# Sequence edits to a minibinder against a RimI-like acetylase

The target was a ribosomal protein S18 acetylase RimI-like enzyme from Rhodospirillales, or possibly one domain of it. The site was a largely helical surface mixing nonpolar and charged side chains, and the binder was a 71-residue protein with three helices. All structures were computed, and every effect on binding is a prediction drawn from them rather than a measurement.

Target sequence: MQPATESAQPLIRTARASDAGGIARVHVESWVDAYAGLLPDAHLIRLRPQAQIASWDRRLASLAGRAGTLVAASEDEIVGFAHFGMSRDTQGHEESAGEVFMLYVATDWRDQGIGRSLLRHGFAALQLGGASGAEVWCLAENRAAIGFYQRLGGRRLPVARLERVGGADFPVIGYHWELPALQ

Starting binder sequence: SDRGYSRAELEGMTDSELEEMIAWNEWLIRRLLAGRDVEKKRAFINSLRFQIAEMREILREQRRRRRGGFR

Modelled complex:
């Protein structure tokens, strides 16, 4: 099911430094949404946007050359974002592979094509930067993300990883596209 | 305890800090209730509500102290 006509309303653009607050709020909301019921409430209650604003200020100011950030903006409100760059290489020749490190859409804006649009623009940016492929990773328990990546033609990577969050390990799974993709 | 902030931690905050935390918790509750899998999140939502009530109590006490003599 796609309420897809609304994907034309929010604008996809490069993040600006002034977006750090809006990105931080979407990021923390998405984190809580993903881990409520899985991590102790005490840990989740302490996740606050203020701590993430400083991190996002640093990311958005960084010119380390590999990372990019796109936002979806509805007027002055950030409603989604994608953060991407070249994959951190643990396999040598995978250094030309891109990765979307974070892809989040605010809860009340989901299922309107915003996630697809962010991913498509992120893939385009990675390709222009020289990447021949792109991957994303999500919690193995995140059925919505899995369905989303599969519908977009992502191919499941054969290796699962563990991601440590709040002292617990969570299985994450990966999807891969050859670029150009989502055209 | 499954509370994120102890009573002592909350009592050490300014009025402005408490007001900001209350506003954040209220906003987050609205977002979680509007999202999916609400039943899975209900215990967490209730923890947020408990923290709001505690912060409001502390805020009222701090405001009373200001009226009786500013620190």
């Amino acid at each position: 099911m796609q309420p897809a006509t609304e994907s034309a309303q929010p604008l996809i653009r490069t993040a600006r430094a002034s977006d750090a607050g809006g990105i931080a709020r979407v990021h923390v909301e998405s984190w809580v949404d993903a881990y409520a019921g899985l991590l102790p409430d005490a840990h989740l209650i302490r996740l606050r946007p203020q701590a993430q604003i400083a991190s996002w200020d640093r990311r958005l100011a960084s010119l380390a050359g590999r990372a990019g950030t796109l936002v979806a903006a509805s007027e002055d409100e950030i409603v989604g974002f994608a953060h991407f760059g070249m994959s951190r290489d643990t396999q040598g020749h995978e250094e030309s592979a891109g990765e979307v490190f974070m892809l989040y859409v605010a809860t009340d804006w989901r299922d309107q094509g915003i996630g697809r649009s962010l991913l498509r623009h992120g893939f385009a940016a990675l390709q222009l930067g020289g990447a021949s492929g792109a991957e994303v990773w999500c919690l193995a328990e995140n059925r919505a993300a899995i369905g989303f990546y599969q519908r977009l033609g992502g191919r499941r990577l054969p290796v699962a990883r563990l991601e440590r969050v709040g002292g617990a390990d969570f299985p994450v799974i990966g999807y891969h596209w050859e670029l150009p993709a989502l055209q | 305890s499954d509370r994120g902030y102890s009573r002592a931690e909350l009592e050490g905050m300014t009025d402005s800090e408490l007001e900001e935390m209350i506003a954040w918790n209220e906003w987050l509750i609205r977002r979680l209730l509007a999202g999916r899998d609400v039943e899975k999140k209900r215990a967490f939502i209730n923890s947020l509500r408990f923290q709001i009530a505690e912060m409001r109590e502390i805020l009222r006490e701090q405001r009373r102290r200001r009226r009786g003599g500013f620190r």

In the starting model, the binder's second helix laid W24, L28 and L32 along a surface formed by target V28, V32, D33, R48 and P49. Its third helix placed F44 against target V32, D41, L44 and I45. Salt bridges joined binder E9 to target R46, binder R31 to target E29 and D108, binder R36 to target D111, and binder K41 to target D33. Each candidate was made from the running best and compared with it.

## D2K/G4M/W27K/R31H

The binder with D2K/G4M/W27K/R31H was predicted to be a weaker hit than the running best. In the binder's N-terminal loop, D2 had grazed target A42 and the G4 backbone had hydrogen-bonded to target R46. On the second helix, W27 had rested on target E29, while R31 paired with target E29 and D108. Histidine is shorter and mostly uncharged, so it may have lost those salt bridges, but the candidate could not be placed reliably and no single edit could be blamed. The starting design was retained.

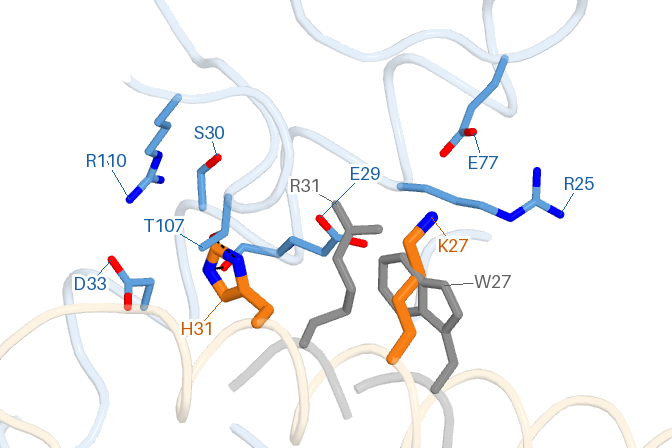
Binder edits R31H and W27K with target residues including R25, E29 and T107, showing old side chains in gray, new ones in orange and the target's in blue. Only one of the repeated predictions is pictured each time, with dashes for its possible hydrogen bonds; the text follows the consensus of the predictions, so the two can differ.

## Y5F/E9Y/R31N/V38D

The change Y5F/E9Y/R31N/V38D was computed to be strongly destabilizing for binding. Binder Y5 had lain against target I45, R46 and R48, and E9 on the first helix had paired with that same R46. Binder V38 had no lasting contact. No dependable pose emerged, although removing the charges at both E9 and R31 plausibly cost salt bridges in separate parts of the site.

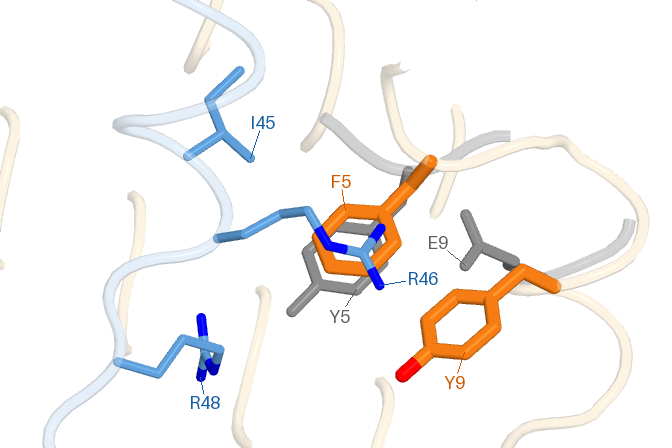
Binder edits Y5F and E9Y, laid onto the earlier design's pose, with target I45, R46 and R48.

## A43G

The edit A43G was predicted to help binding to the target. This position on the binder's third helix only brushed target D41, whether it held alanine or glycine. Glycine removes a methyl group and is usually less favorable in a helix, and the contacts did not explain the gain. A43G was carried forward.

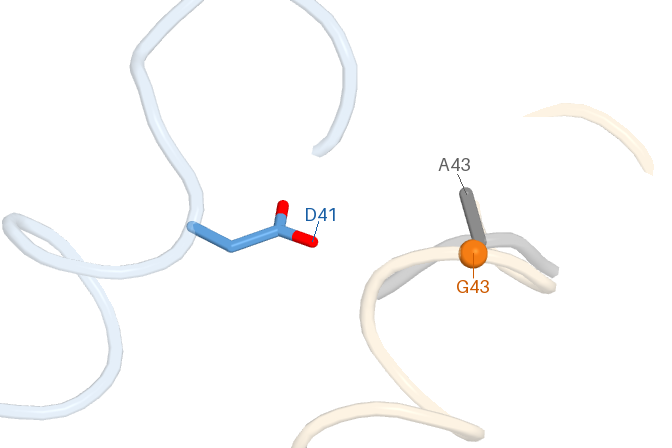
Binder edit A43G beside target D41.

## E20H/L28K/R31Y/R36L

Against this target, the E20H/L28K/R31Y/R36L candidate was modelled as a far worse binder than the running best. Binder E20 and R36 had made only marginal contact, with target Q50 and A144 respectively. Binder L28, however, had covered target V32, and binder R31 had formed a salt bridge with target D108. Placing a lysine against valine and removing the arginine's charge were both plausible costs, but the new binding geometry remained uncertain.

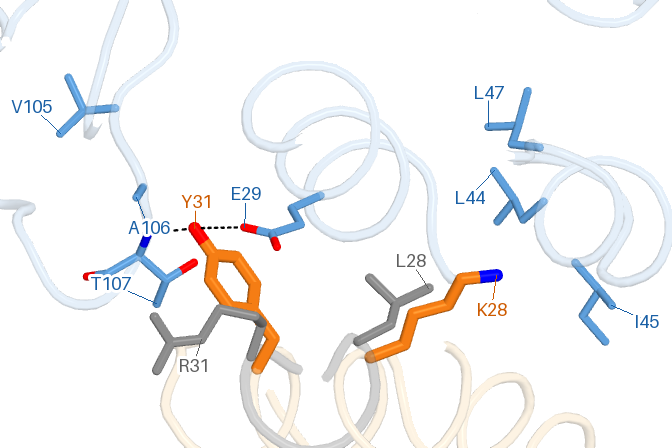
Binder edits R31Y and L28K with target residues including E29, L44, I45 and T107.

## E9K/K41I/F44Y/L48P

Put simply, E9K/K41I/F44Y/L48P was expected to make the binder hold the target far less tightly. With no trustworthy pose, chemistry suggested several possible causes. E9K put a positive charge where the binder had paired with target R46, and K41I removed the partner of target D33. F44Y added a hydroxyl to a ring seated among target V32, A36, D41, L44 and I45. L48P, near target I45, introduced a proline that could have distorted the binder's third helix.

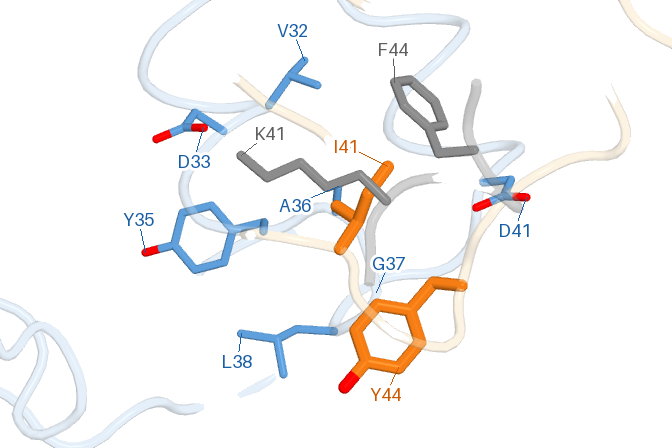
Binder edits F44Y and K41I, overlaid on the earlier design's pose, with target residues including V32, D33, A36 and D41.

## Y5D/E9W/W24L/Q51I

The binder with Y5D/E9W/W24L/Q51I was a much weaker predicted hit than the running best. Binder W24 had spanned target R25, V28, R48 and P49, a surface that leucine would probably cover less fully. Binder Y5 and E9 had both engaged target R46, and binder Q51 had leaned on target I45. The new contacts could not be established, so lost aromatic packing and a lost salt bridge remained inferences.

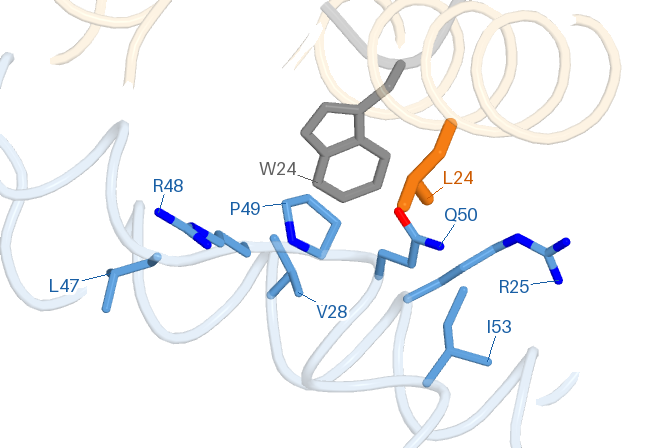
Binder edit W24L with target residues including R25, V28, R48 and P49.

## G4K/M21E/L28M/F44L

For G4K/M21E/L28M/F44L, the computed verdict was a large destabilization of binding. Binder G4 had been at the fringe of the interface, whereas binder M21 and L28 had met target R48 and V32, respectively. F44L replaced the broad ring on the target's nonpolar patch with a smaller, branched side chain. Both L28M and F44L preserved hydrophobicity, so shape may have mattered, but the pose was unresolved and the other edits could also have contributed.

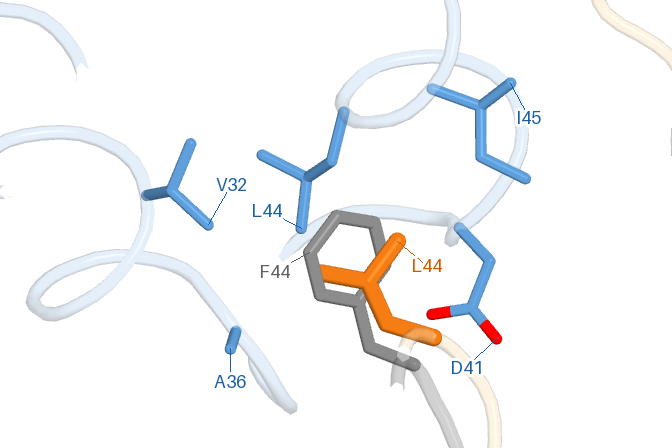
Binder edit F44L with target V32, A36, D41, L44 and I45.

## W27H

Turning to W27H, the edit helped predicted binding. On the binder's second helix, tryptophan had packed against target R25 and E29, whereas histidine formed a hydrogen bond to E29. A smaller polar ring may suit these charged neighbors better than a bulky indole. Elsewhere, binder K41 exchanged its packing against target D33 for a hydrogen bond to that residue's backbone. W27H joined A43G in the running best.

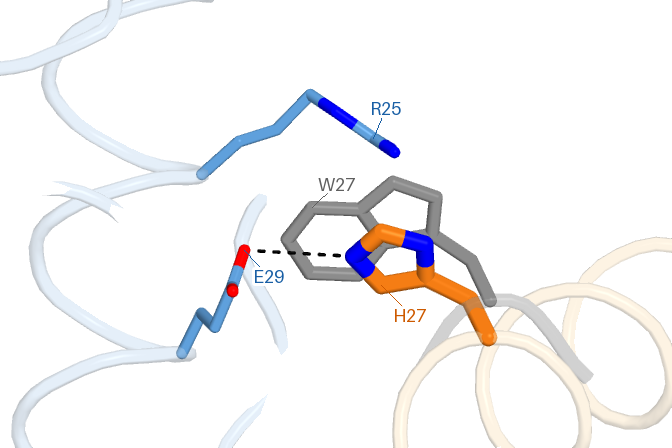
Binder edit W27H with target R25 and E29.

## L48F

With respect to the target, the L48F candidate was predicted to be a far worse binder than the running best. Leucine on the binder's third helix had scarcely reached target I45. Phenylalanine packed against it, and binder L28 gained contact with target E29. These added contacts did not account for the loss, though the larger ring may have fitted poorly among the binder's own helices. Leucine was kept.

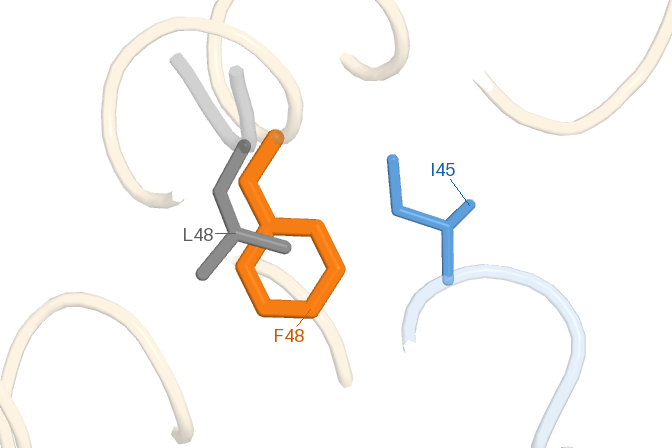
Binder edit L48F beside target I45.

## R31Q

In simple terms, R31Q left the binder predicted to hold the target about as tightly as before. Arginine on the second helix had formed salt bridges with target E29 and D108. Glutamine gave these up but packed against target E29 and T107. The charge therefore appeared dispensable, perhaps because salt bridges near solvent often yield little net energy, which also cautioned against blaming earlier losses on this position alone. The running best was unchanged.

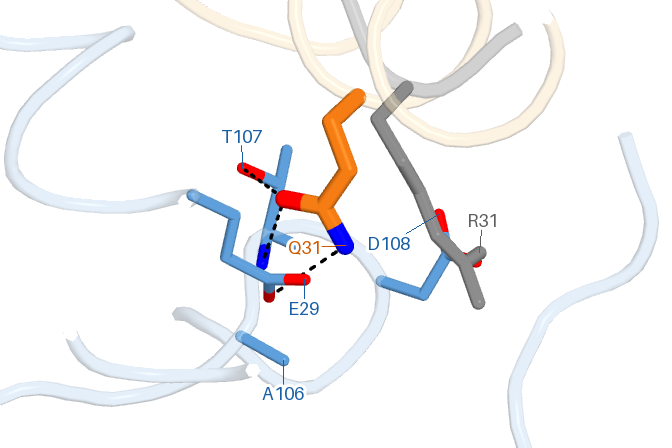
Binder edit R31Q with target E29, A106, T107 and D108.

## W24D/R31K/R36Y/K41F

The combination W24D/R31K/R36Y/K41F was strongly destabilizing for modelled binding. No convincing arrangement of the complex was found. W24D substituted a small acid for the ring covering target V28 and P49, while K41F removed the amine that had bonded to target D33. These seemed likelier causes than R31K, which kept its charge, or R36Y, in a binder loop with little target contact, although none was tested alone.

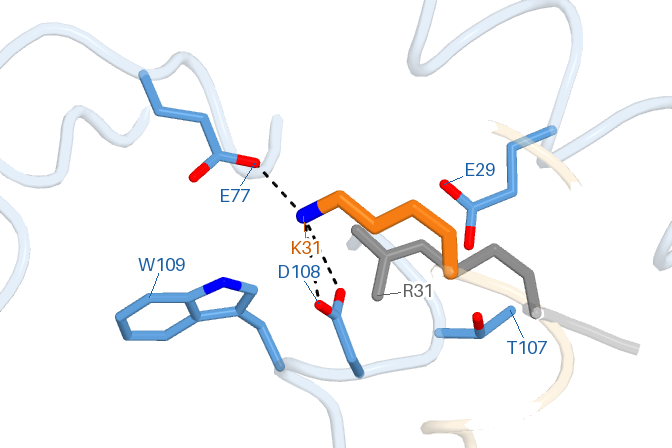
Binder edit R31K with target residues including E29, T107 and D108.

## W24F/L28V/G43Q/Q51M

Taken together, W24F/L28V/G43Q/Q51M hurt predicted binding. Binder F24 still met target V28 and P49 but no longer reached R25 or R48, and binder V28 only skimmed target V32. Binder Q43 and M51 had much the same contacts as their predecessors. Although binder G4 regained its backbone hydrogen bond to target R46, binder M21 lost target R48 and binder R31 lost target E29. The smaller side chains at positions 24 and 28 probably loosened the fit of the second helix.

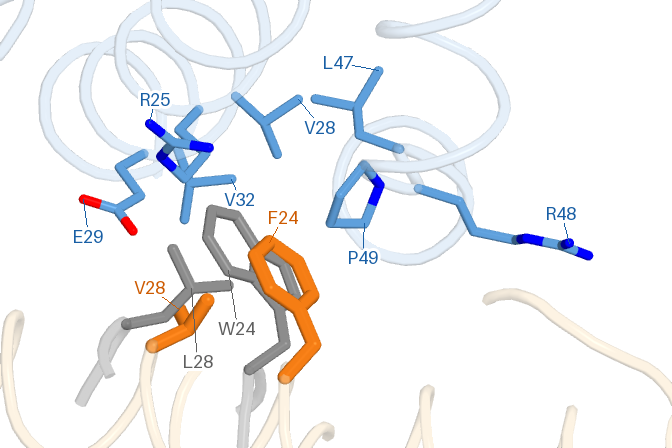
Binder edits W24F and L28V with target residues including R25, V28, V32, R48 and P49.

## D15P/R31Q/L33E/I58V

The binder with D15P/R31Q/L33E/I58V was computed to be a stronger hit than the running best. Binder Q31 again traded arginine's salt bridges for packing against target E29 and T107, but now also hydrogen-bonded to the side chain and backbone of target D108. Binder G4 gained a backbone hydrogen bond to target R46, and binder L48 settled against target I45.

Binder positions 15, 33 and 58 had no persistent target contact before or after. Since R31Q alone had been neutral, one or more of these edits may have acted indirectly through the binder's fold. All four were carried forward.

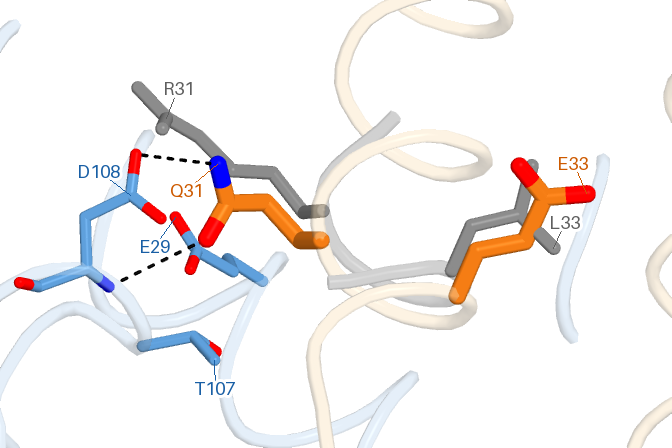
Binder edits R31Q and L33E with target E29, T107 and D108.

## K41G

For this target, the K41G candidate was a worse predicted binder than the running best. Lysine on the third helix had formed a salt bridge with target D33, hydrogen-bonded to its backbone and lain against target A36. Glycine kept only a glancing contact with A36. Binder K40 picked up hydrogen bonds to the backbone of target D33 and A34, and binder Q31 gained one to that of target E29.

These gains apparently did not compensate. Binder Q31 also lost its packing against target T107 and its bond to the D108 side chain, and binder L48 lost its packing against target I45. Lysine was retained.

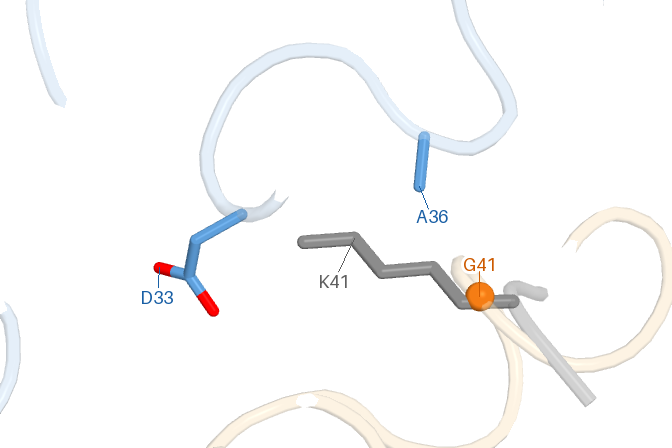
Binder edit K41G with target D33 and A36.

## L48Q

Put plainly, L48Q was expected to make the binder hold the target less tightly. Glutamine packed against target I45 as leucine had, while binder L28 and L32 gained contacts with target E29 and D33, respectively. The contacts thus offered no clear explanation. Considered alongside L48F, the result suggested that this position needed both the moderate size and the nonpolar character of leucine.

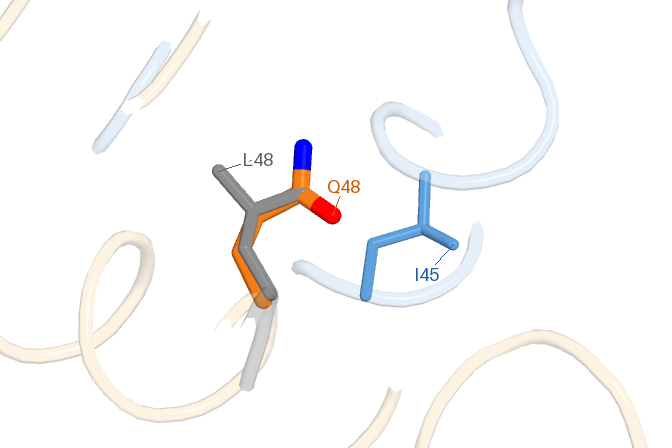
Binder edit L48Q beside target I45.

## D15P/W27H/R31Q/L33E/A43G/I58V

The best design overall carried D15P/W27H/R31Q/L33E/A43G/I58V. It was predicted to bind far better than the starting design, and its interface was modelled with confidence.

Final binder sequence: SDRGYSRAELEGMTPSELEEMIAWNEHLIRQLEAGRDVEKKRGFINSLRFQIAEMREVLREQRRRRRGGFR

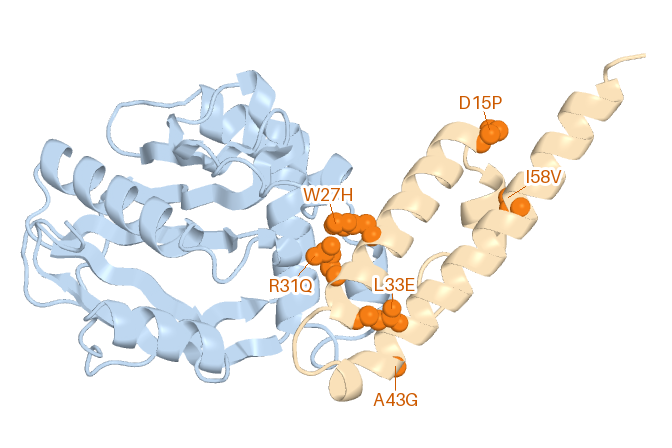
The whole final complex, with the target in pale blue, the binder in pale orange and side chains that differ from the start as orange spheres.

The predictions favored a binder with closely fitted hydrophobic side chains at the center of the site. These were W24 over target V28 and P49, L28 and L32 on target V32, F44 among target V32, A36, L44 and I45, and L48 beside target I45. Of these binder positions, only 48 was edited in isolation.

Around that center, they favored polar partners for the target's charges: histidine at binder position 27 for E29, lysine at 41 for D33, and glutamine or arginine at 31 for D108. The final model also retained binder E9 against target R46 and binder S47 against target D41. Glycine was preferred to alanine at binder position 43, for reasons that remained unclear. The predictions argued against removing the lysine side chain at 41, placing a bulky aromatic or polar residue at 48, and making combined edits that shrank or added polarity to positions 24, 28 or 44.